User: This antibody Fv is designed against a DUF695 domain-containing protein from Ralstonia pseudosolanacearum. How does it sit?

Target: MPNWVQRTSFGALVVISWPNVSEPGMPTKRESELHYAFEDELQAAEERDRTGVLAAVVTGDGKVEWYYLARSHDEFMRVLNKTLQGKPRLPIAISLEQDPEWSMYRSLAGMR

Starting design: VH: QVQLKESGPDLVQPSQTLSLTCTVSGFSLTSYGVHWVRQPPGKGLEWVGTLGSDGKTYYNSALKSRLSISRDTSKNQVFLKLSSLETEDTAMYYCTRKNIQRLYLDAMDYWGQGTSVTVSS VL: DIQMTQTTSSLSASLGDRVTFSCRASQDIEGFLNWYQQKPDGTVKLLIFYANRLQSGVPSRFSGSGSGTDYSLTIANLEQEDFATYFCQQSMTDLSTFGSGTKLEIK

Predicted structure:
């Protein structure tokens, strides 16, 4: 965890979900390449602006989910939108949540 | 079934504090923010302030020193307090849902019907 | 703060006409521009977000365009329910602002 990420200021949680179009459970090679490209670009943008940090990636149930600890929902979403501006529409769904005690984050980290 | 409804006094005096309540249904205040917007008689819409889905507040610069927005998420309520009222604060007051849950969306996608407030001696 | 300018306060048009509303920002707002319709009874609804994205349930005769500082809303084939006041609003920053509005009147 980077030193600029503290529980007292990163209590927002953003979950990004990308359903697979392939067989249930696991993405194809081509789907994985798209997922990694999205992950790399967004993670770099959010960390550059210190608006969020990727805390976990969960694959299963026909989808990939990215769990970001965020400084605020608005700041995170502005960086996400700017990162994707001018690109083809991605099949992602966004859930804005809160994890002020980092209980969900600790649970996900324990599942490693 | 998303609804927002404003409530509060319709007549208040100068120097008093306006207290308005926005009661919401069909969504969680932890997932969506709420804006307050006002419209003086015969004039345009003026953004008053915002309570974000994470509880952060943002205020119109001209009103900031007199303005407080808060929420009670368990009661589905957002509160507006505007102190040191002037007659220029006479307006229709709306609460609106702030939706940022989709890519490129940051908009007031649902509006209350508004509540009329007159500030008069 | 970002100021939003709608220089035309009112427009007159007939049923079936095509009309265009203009909105200018005091700085580049990167497409974060929304359009709202306010009916005479005071009810308000979102029409367009992100300059040109149509909100669910809004008829396709509404369209938005623009980039940078200059934005437009177009209504094709005007219908009776379209006579209302139209506001633009920037959502690029935490300190949102509206334009002054343009009223569309019949005739």
């Amino acid at each position: 965890m980077p030193n600029w990420v503290q529980r007292t200021s990163f209590g927002a949680l953003v979950v990004i979900s990308w359903p697979n179009v392939s067989e249930p459970g696991m993405p194809t090679k081509r789907e994985s390449e798209l997922h990694y490209a999205f992950e790399d670009e967004l993670q770099a943008a959010e960390e550059r602006d210190r608006t969020g940090v990727l805390a976990a990636v969960v694959t299963g149930d026909g989808k990939v989910e990215w769990y970001y600890l965020a400084r605020s929902h608005d700041e995170f979403m502005r960086v996400l939108n700017k990162t994707l501006q001018g690109k083809p529409r991605l099949p992602i769904a966004i859930s804005l949540e809160q994890d002020p005690e980092w209980s969900m984050y600790r649970s996900l980290a324990g599942m490693r | 079934q998303v609804q927002l409804k404003e409530s509060g006094p319709d007549l208040v005096q100068p120097s008093q504090t306006l207290s308005l309540t926005c009661t919401v249904s069909g969504f969680s205040l932890t997932s969506y923010g709420v804006h307050w917007v006002r419209q003086p008689p015969g004039k345009g819409l003026e953004w008053v302030g915002t309570l974000g889905s994470d509880g952060k507040t943002y205020y119109n610069s001209a009103l900031k020193s007199r303005l407080s927005i808060s929420r009670d998420t368990s009661k589905n309520q957002v509160f507006l307090k505007l102190s040191s009222l002037e007659t220029e604060d006479t307006a229709m007051y709306y609460c609106t849902r702030k939706n940022i849950q989709r890519l490129y969306l940051d908009a007031m996608d649902y509006w209350g019907q508004g509540t009329s407030v007159t500030v008069s001696s | 703060d970002i100021q939003m300018t709608q220089t035309t306060s009112s427009l007159s048009a007939s049923l079936g006409d095509r009309v265009t509303f203009s909105c200018r920002a005091s700085q580049d707002i990167e497409g974060f521009l929304n359009w709202y319709q306010q009916k005479p009874d005071g009810t308000v609804k979102l029409l367009i977000f992100y300059a040109n994205r149509l909100q669910s349930g809004v008829p396709s005769r509404f369209s938005g365009s623009g980039s940078g500082t200059d934005y437009s809303l177009t209504i094709a084939n005007l219908e009776q329910e379209d006579f209302a006041t139209y506001f633009c609003q920037q959502s690029m920053t935490d300190l949102s602002t509206f334009g002054s509005g343009t009223k569309l009147e019949i005739k």

Model: The structures and binding effects here are predicted from modelled interfaces, not measured. Numbering runs sequentially along each chain; binder residues are marked heavy or light, and unmarked ones are the target's.

The Fv lies along the helical stretch from H73 to L84. Heavy CDR-H2 meets S72 and H73, while heavy I100 and L103 cover hydrophobic residues of the helix and neighbouring strand. Salt bridges join heavy K98 to D74, heavy D106 and light D94 to R78, and light E30 to K82. This design is the first template, and any mutant predicted to be better replaces it.

User: If the binder carried heavy G52N, would binding get stronger?

Model: No, it is predicted to weaken sharply. The glycine only grazes D74, and with asparagine the model finds no reliable binding arrangement. There may be too little room for the amide.

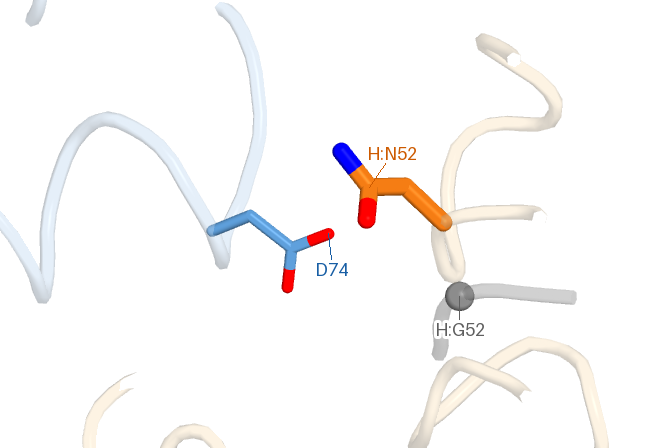
Heavy G52N beside D74, with the old side chain gray, the new one orange and target residues blue. Here and below, any dashes link polar atoms that lie close in one sampled model; only those that persist from model to model count as bonds in the text.

User: Does light E30N hurt or help?

Model: It hurts badly in the prediction. The glutamate in CDR-L1 pairs with K82, and its backbone hydrogen-bonds to Q85. The mutant cannot be placed with confidence, plausibly because a shorter, neutral side chain gives up the salt bridge.

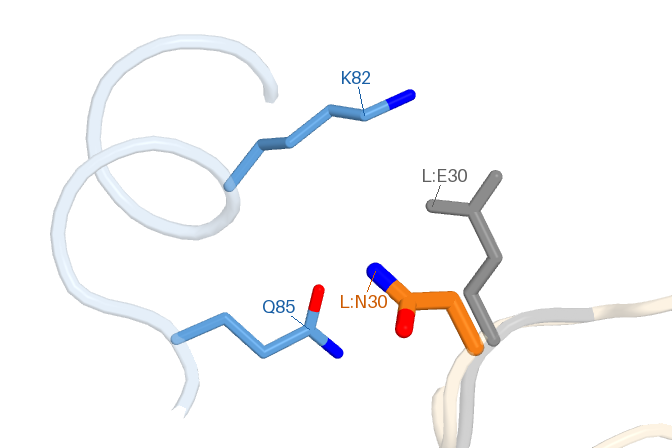
Light E30N overlaid on the template's pose, with K82 and Q85.

User: Is light M92E an improvement over the template?

Model: Yes, a predicted improvement. This CDR-L3 position keeps its backbone hydrogen bond to R78, and glutamate adds a salt bridge to K82, which probably explains the gain. Light R53 also stops sitting near the like-charged R89, though light T93 loses its bond to R78. This mutant becomes the template.

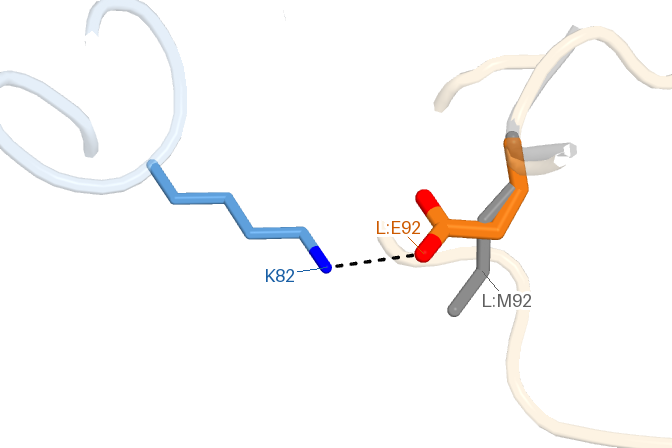
Light M92E with K82.

User: Would heavy D54E strengthen binding?

Model: No, computed binding falls steeply. The aspartate rests against S72 and H73 and hydrogen-bonds to the H73 backbone, despite lying near the negative D74. Glutamate keeps the charge but reaches farther, and no dependable complex emerges. The extra length may be awkward in these surroundings.

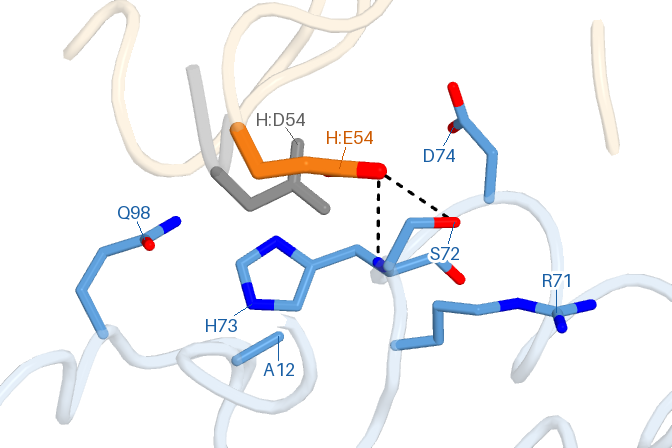
Heavy D54E with S72, H73, D74 and Q98.

User: Say whether heavy D54H hurts or helps.

Model: It is predicted to hurt greatly. Histidine would remove the repulsion with D74, yet the model cannot settle on a pose. Perhaps a bulky ring cannot reproduce the carboxylate's hold on the H73 backbone.

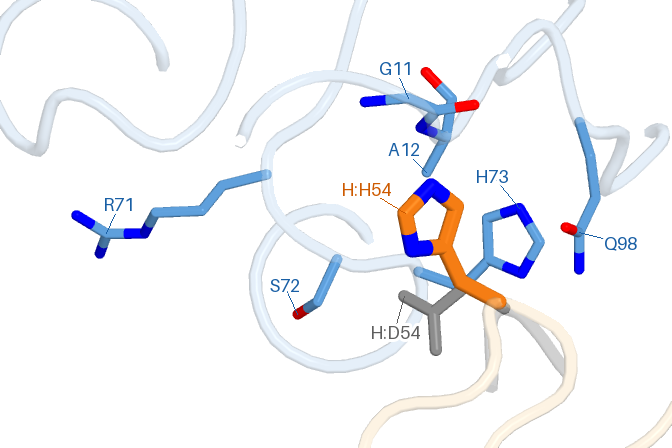
Heavy D54H overlaid on the template's pose, near S72, H73 and Q98.

User: Does heavy G52S improve on the template?

Model: Yes, it is computed to be better. Where glycine hardly meets D74, serine donates a hydrogen bond to it, and light E30 now also packs against K82. A small hydroxyl seems to fit where asparagine does not. The template takes on heavy S52.

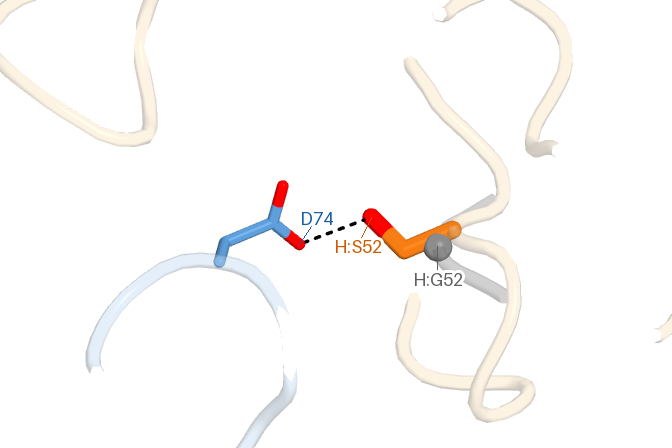
Heavy G52S beside D74.

User: With that serine present, would heavy D54E make binding stronger?

Model: No, it is again predicted to be much weaker. Glutamate retains the contacts with S72 and H73, but heavy S52 loses its bond to D74, heavy S53 its backbone bond to Q98, and heavy I100 its packing on M77. The longer side chain appears to unsettle its neighbours.

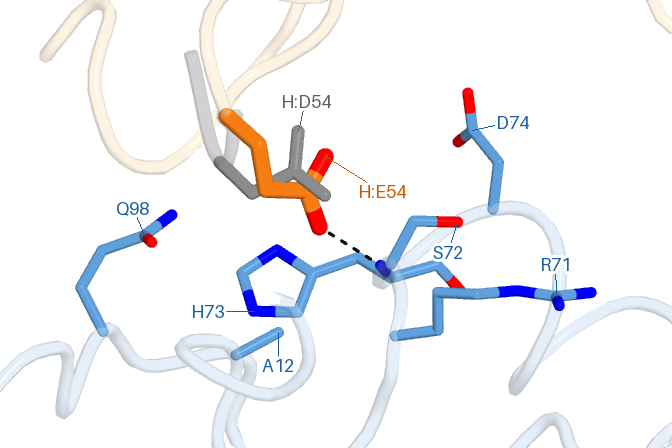
Heavy D54E among S72, H73, D74 and Q98.

User: Does heavy S52N help or hurt?

Model: It hurts severely in the model. Serine's hydrogen bond to D74 gives way to a mutant with no trustworthy placement. Asparagine can donate hydrogen bonds too, so size is the likelier problem.

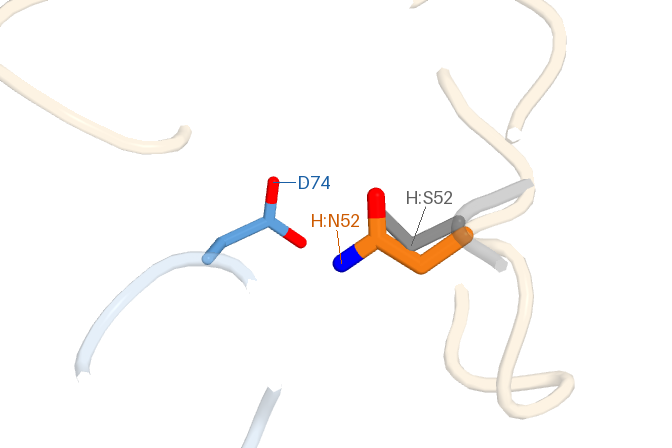
Heavy S52N overlaid on the template's pose, beside D74.

User: Is light S91G an improvement?

Model: No, it is a predicted step backward. Serine only brushes R78, and glycine makes no lasting contact. Heavy L103 gains a backbone bond to N81 and heavy L105 meets R78, but heavy L103 leaves L80 and L84, and heavy Q101 leaves L96. The serine may indirectly support the shape of CDR-H3.

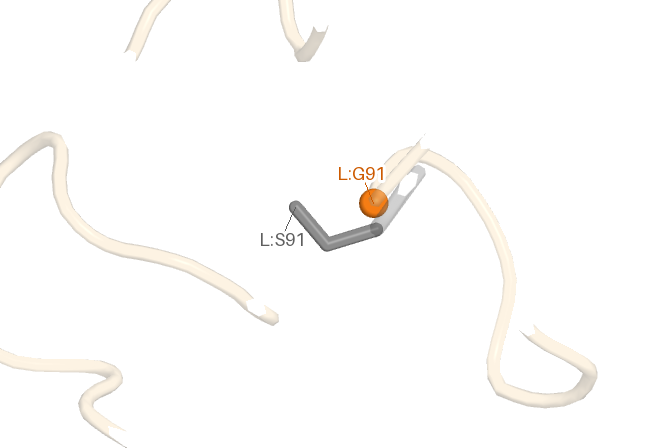
Light S91G, with no target residue near enough to draw.

User: If the binder carried heavy S53R, would it bind more strongly?

Model: No, predicted binding weakens. Arginine keeps the hydrogen bond to H73, packs against H73 and L96, and bonds to the L96 backbone. However, the backbone bond to Q98 goes, heavy I100 comes off M77, and heavy Q101 comes off L96. The new contacts apparently cost more than they supply.

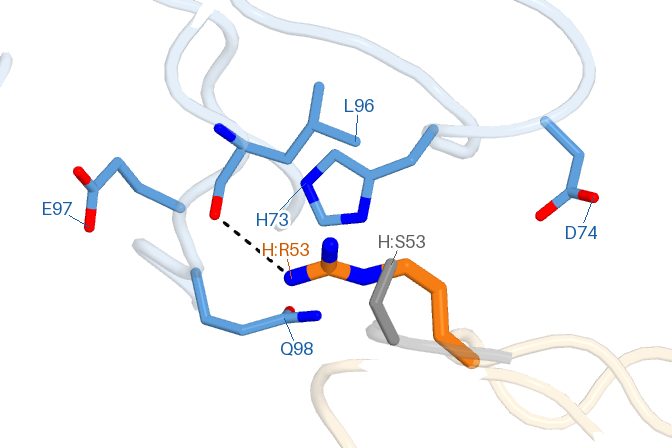
Heavy S53R with H73, L96 and Q98.

User: Say whether heavy K98L hurts or helps.

Model: It hurts a great deal, by prediction. This CDR-H3 lysine forms a salt bridge with D74, and with leucine no credible pose is found. A hydrocarbon side chain offers the carboxylate neither charge nor a hydrogen bond, which is the likely cause.

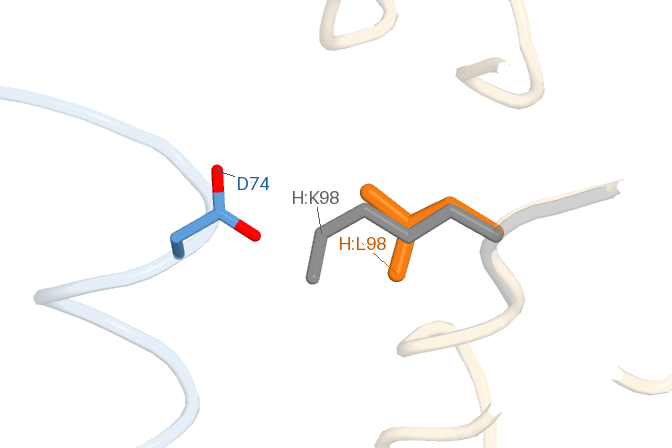
Heavy K98L overlaid on the template's pose, beside D74.

User: Are heavy D54E and light E30N together better than the template?

Model: No, they are a large step backward in the model. They alter the residues holding H73 and K82, and the mutant has no reliable placement. Each also fares poorly alone on earlier templates, so neither can be singled out.

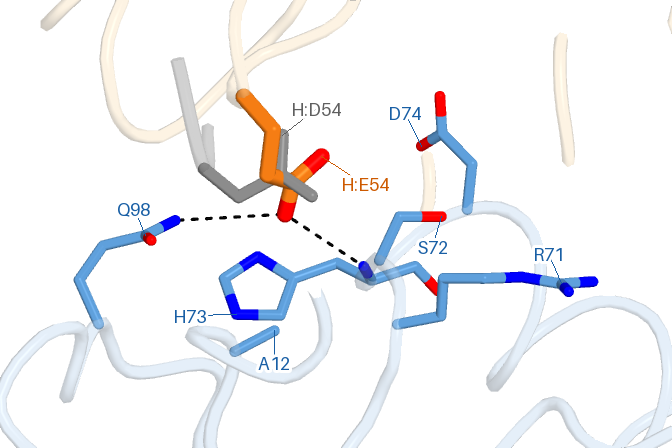
Heavy D54E with S72, H73, D74 and Q98.

User: Would heavy S31K strengthen binding?

Model: Yes, it is expected to get stronger. The CDR-H1 serine scarcely reaches L96, whereas lysine hydrogen-bonds to the L96 backbone and forms a salt bridge with E97. Its length and charge seem to suit this strand, outweighing a lost bond between light Y50 and Q85. Heavy K31 joins the template.

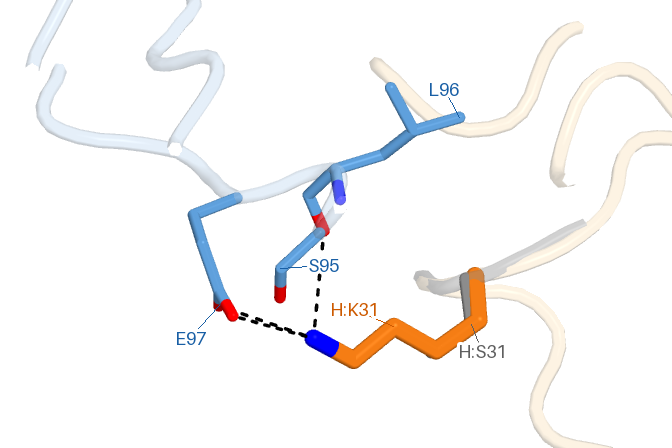
Heavy S31K with S95, L96 and E97.

User: Does light F32L hurt or help?

Model: It hurts predicted binding. The phenylalanine lies against R78, N81 and K82, while leucine keeps no steady contact. Heavy K31 gains a bond to S95 and light Y50 regains Q85, but packing is lost between light E30 and K82 and between heavy Q101 and L96. A broad ring probably covers this helix face better.

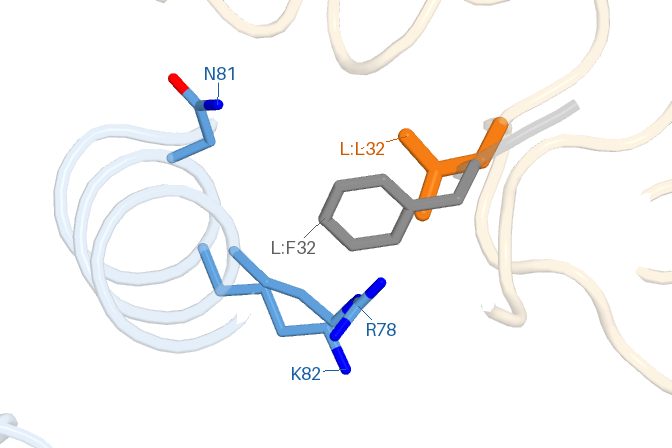
Light F32L with R78, N81 and K82.

User: Is heavy Q101G with light D94T an improvement?

Model: No, the pair is predicted to be far worse. Heavy Q101 gives up its packing on L96, and light D94 its salt bridge to R78, though its repulsion with D74 and E75 also ends. Both replacements only skim the target. Heavy R102 picks up L84, but heavy I100 loses M77 and heavy L103 loses L80 and L84. Either mutation, or both, could be responsible.

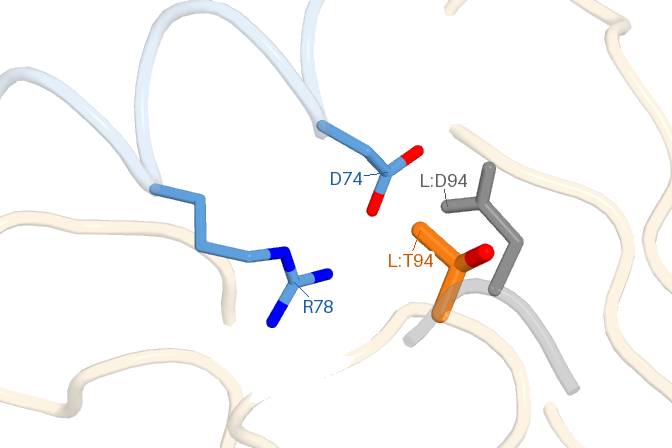
Light D94T with D74 and R78.

User: If the binder carried heavy D54E and heavy K98H, would binding get stronger?

Model: Yes, it is predicted to strengthen. Heavy E54 keeps the hold on H73 and adds packing on S72 and Q98, though it lies near D74. Heavy H98 replaces the salt bridge to D74 with a hydrogen bond and packing. The backbones of light S91 and T93 gain bonds to R78, while heavy K31, S52 and S53 lose theirs to L96, D74 and H73, respectively.

Heavy D54E is unfavorable on earlier templates, so its effect seems to depend on context. Neither mutation is tested alone on this template, so the credit belongs to the pair, and both are carried forward.

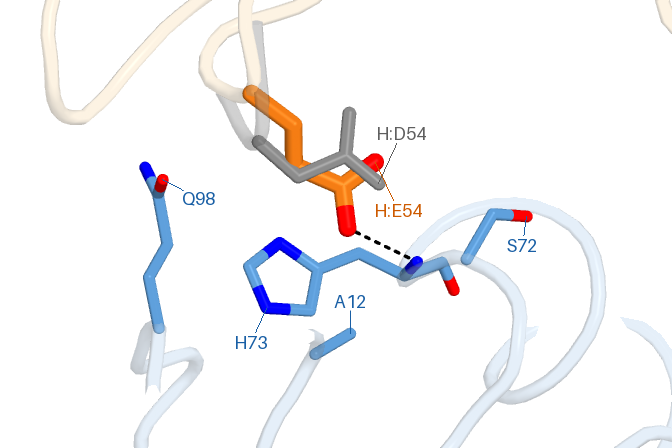
Heavy D54E with A12, S72, H73 and Q98.

User: Say whether heavy L103W hurts or helps.

Model: It hurts considerably in the prediction. Leucine nestles among L80, L84, I92 and I94. Tryptophan keeps the first three but trades I94 for P88, R89 and L90. Despite gains elsewhere, including a salt bridge from heavy K56 to E75, heavy E54 loses Q98 and light E30 loses its packing on K82. The ring may be too large to seat in the leucine's place.

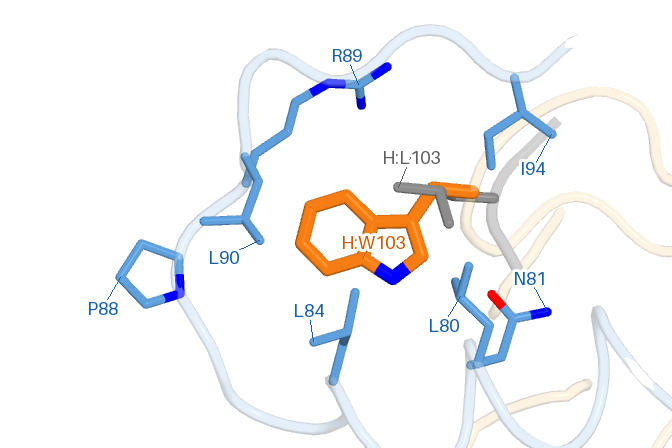
Heavy L103W with L80, L84, P88, R89, L90 and I94.

User: Is heavy R102T an improvement over the template?

Model: No, it is predicted to be on par. Arginine makes only a glancing contact with M77 and threonine makes no steady one, so little seems to be at stake. The template is unchanged.

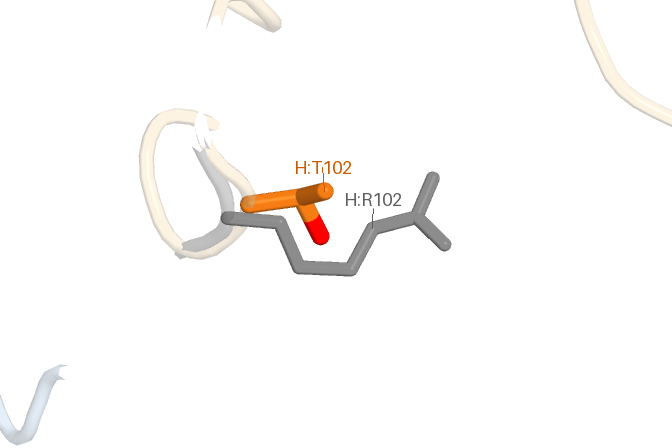
Heavy R102T, with no target residue near enough to draw.

User: Which design is best overall, and what does this target want?

Model: The best carries heavy S31K, G52S, D54E and K98H with light M92E. It is predicted to bind far better than the start, with a confidently modelled interface.

Final design: VH: QVQLKESGPDLVQPSQTLSLTCTVSGFSLTKYGVHWVRQPPGKGLEWVGTLSSEGKTYYNSALKSRLSISRDTSKNQVFLKLSSLETEDTAMYYCTRHNIQRLYLDAMDYWGQGTSVTVSS VL: DIQMTQTTSSLSASLGDRVTFSCRASQDIEGFLNWYQQKPDGTVKLLIFYANRLQSGVPSRFSGSGSGTDYSLTIANLEQEDFATYFCQQSETDLSTFGSGTKLEIK

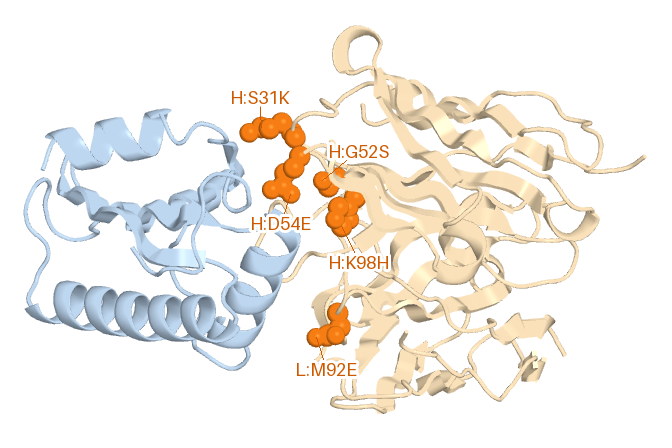
The whole final complex, with the target pale blue, the binder pale orange and side chains that differ from the start as orange spheres.

The predictions favor leucine at heavy 103 for the hydrophobic patch around L80 and I94, and an aromatic ring at light 32 against the helix. Heavy I100 and Y104 supply further packing, though neither is varied. The basic R78 and K82 are met by acids at light 30, light 94 and heavy 106, with the clearest evidence for light E30. D74 appears to want a polar partner at heavy 98: lysine, or histidine together with heavy E54, which holds the H73 backbone.

Light E92, heavy K31 and heavy S52 are each favored when introduced, although their new side-chain contacts do not persist in the final model. Serine is preferred at heavy 53 and light 91, while heavy 102 tolerates threonine.

The predictions argue against extra bulk at heavy 52, 53 and 103, histidine at heavy 54, and leucine at heavy 98 or light 32. They also disfavor asparagine at light 30, heavy Q101G combined with light D94T, and heavy D54E in the templates tested with heavy K98.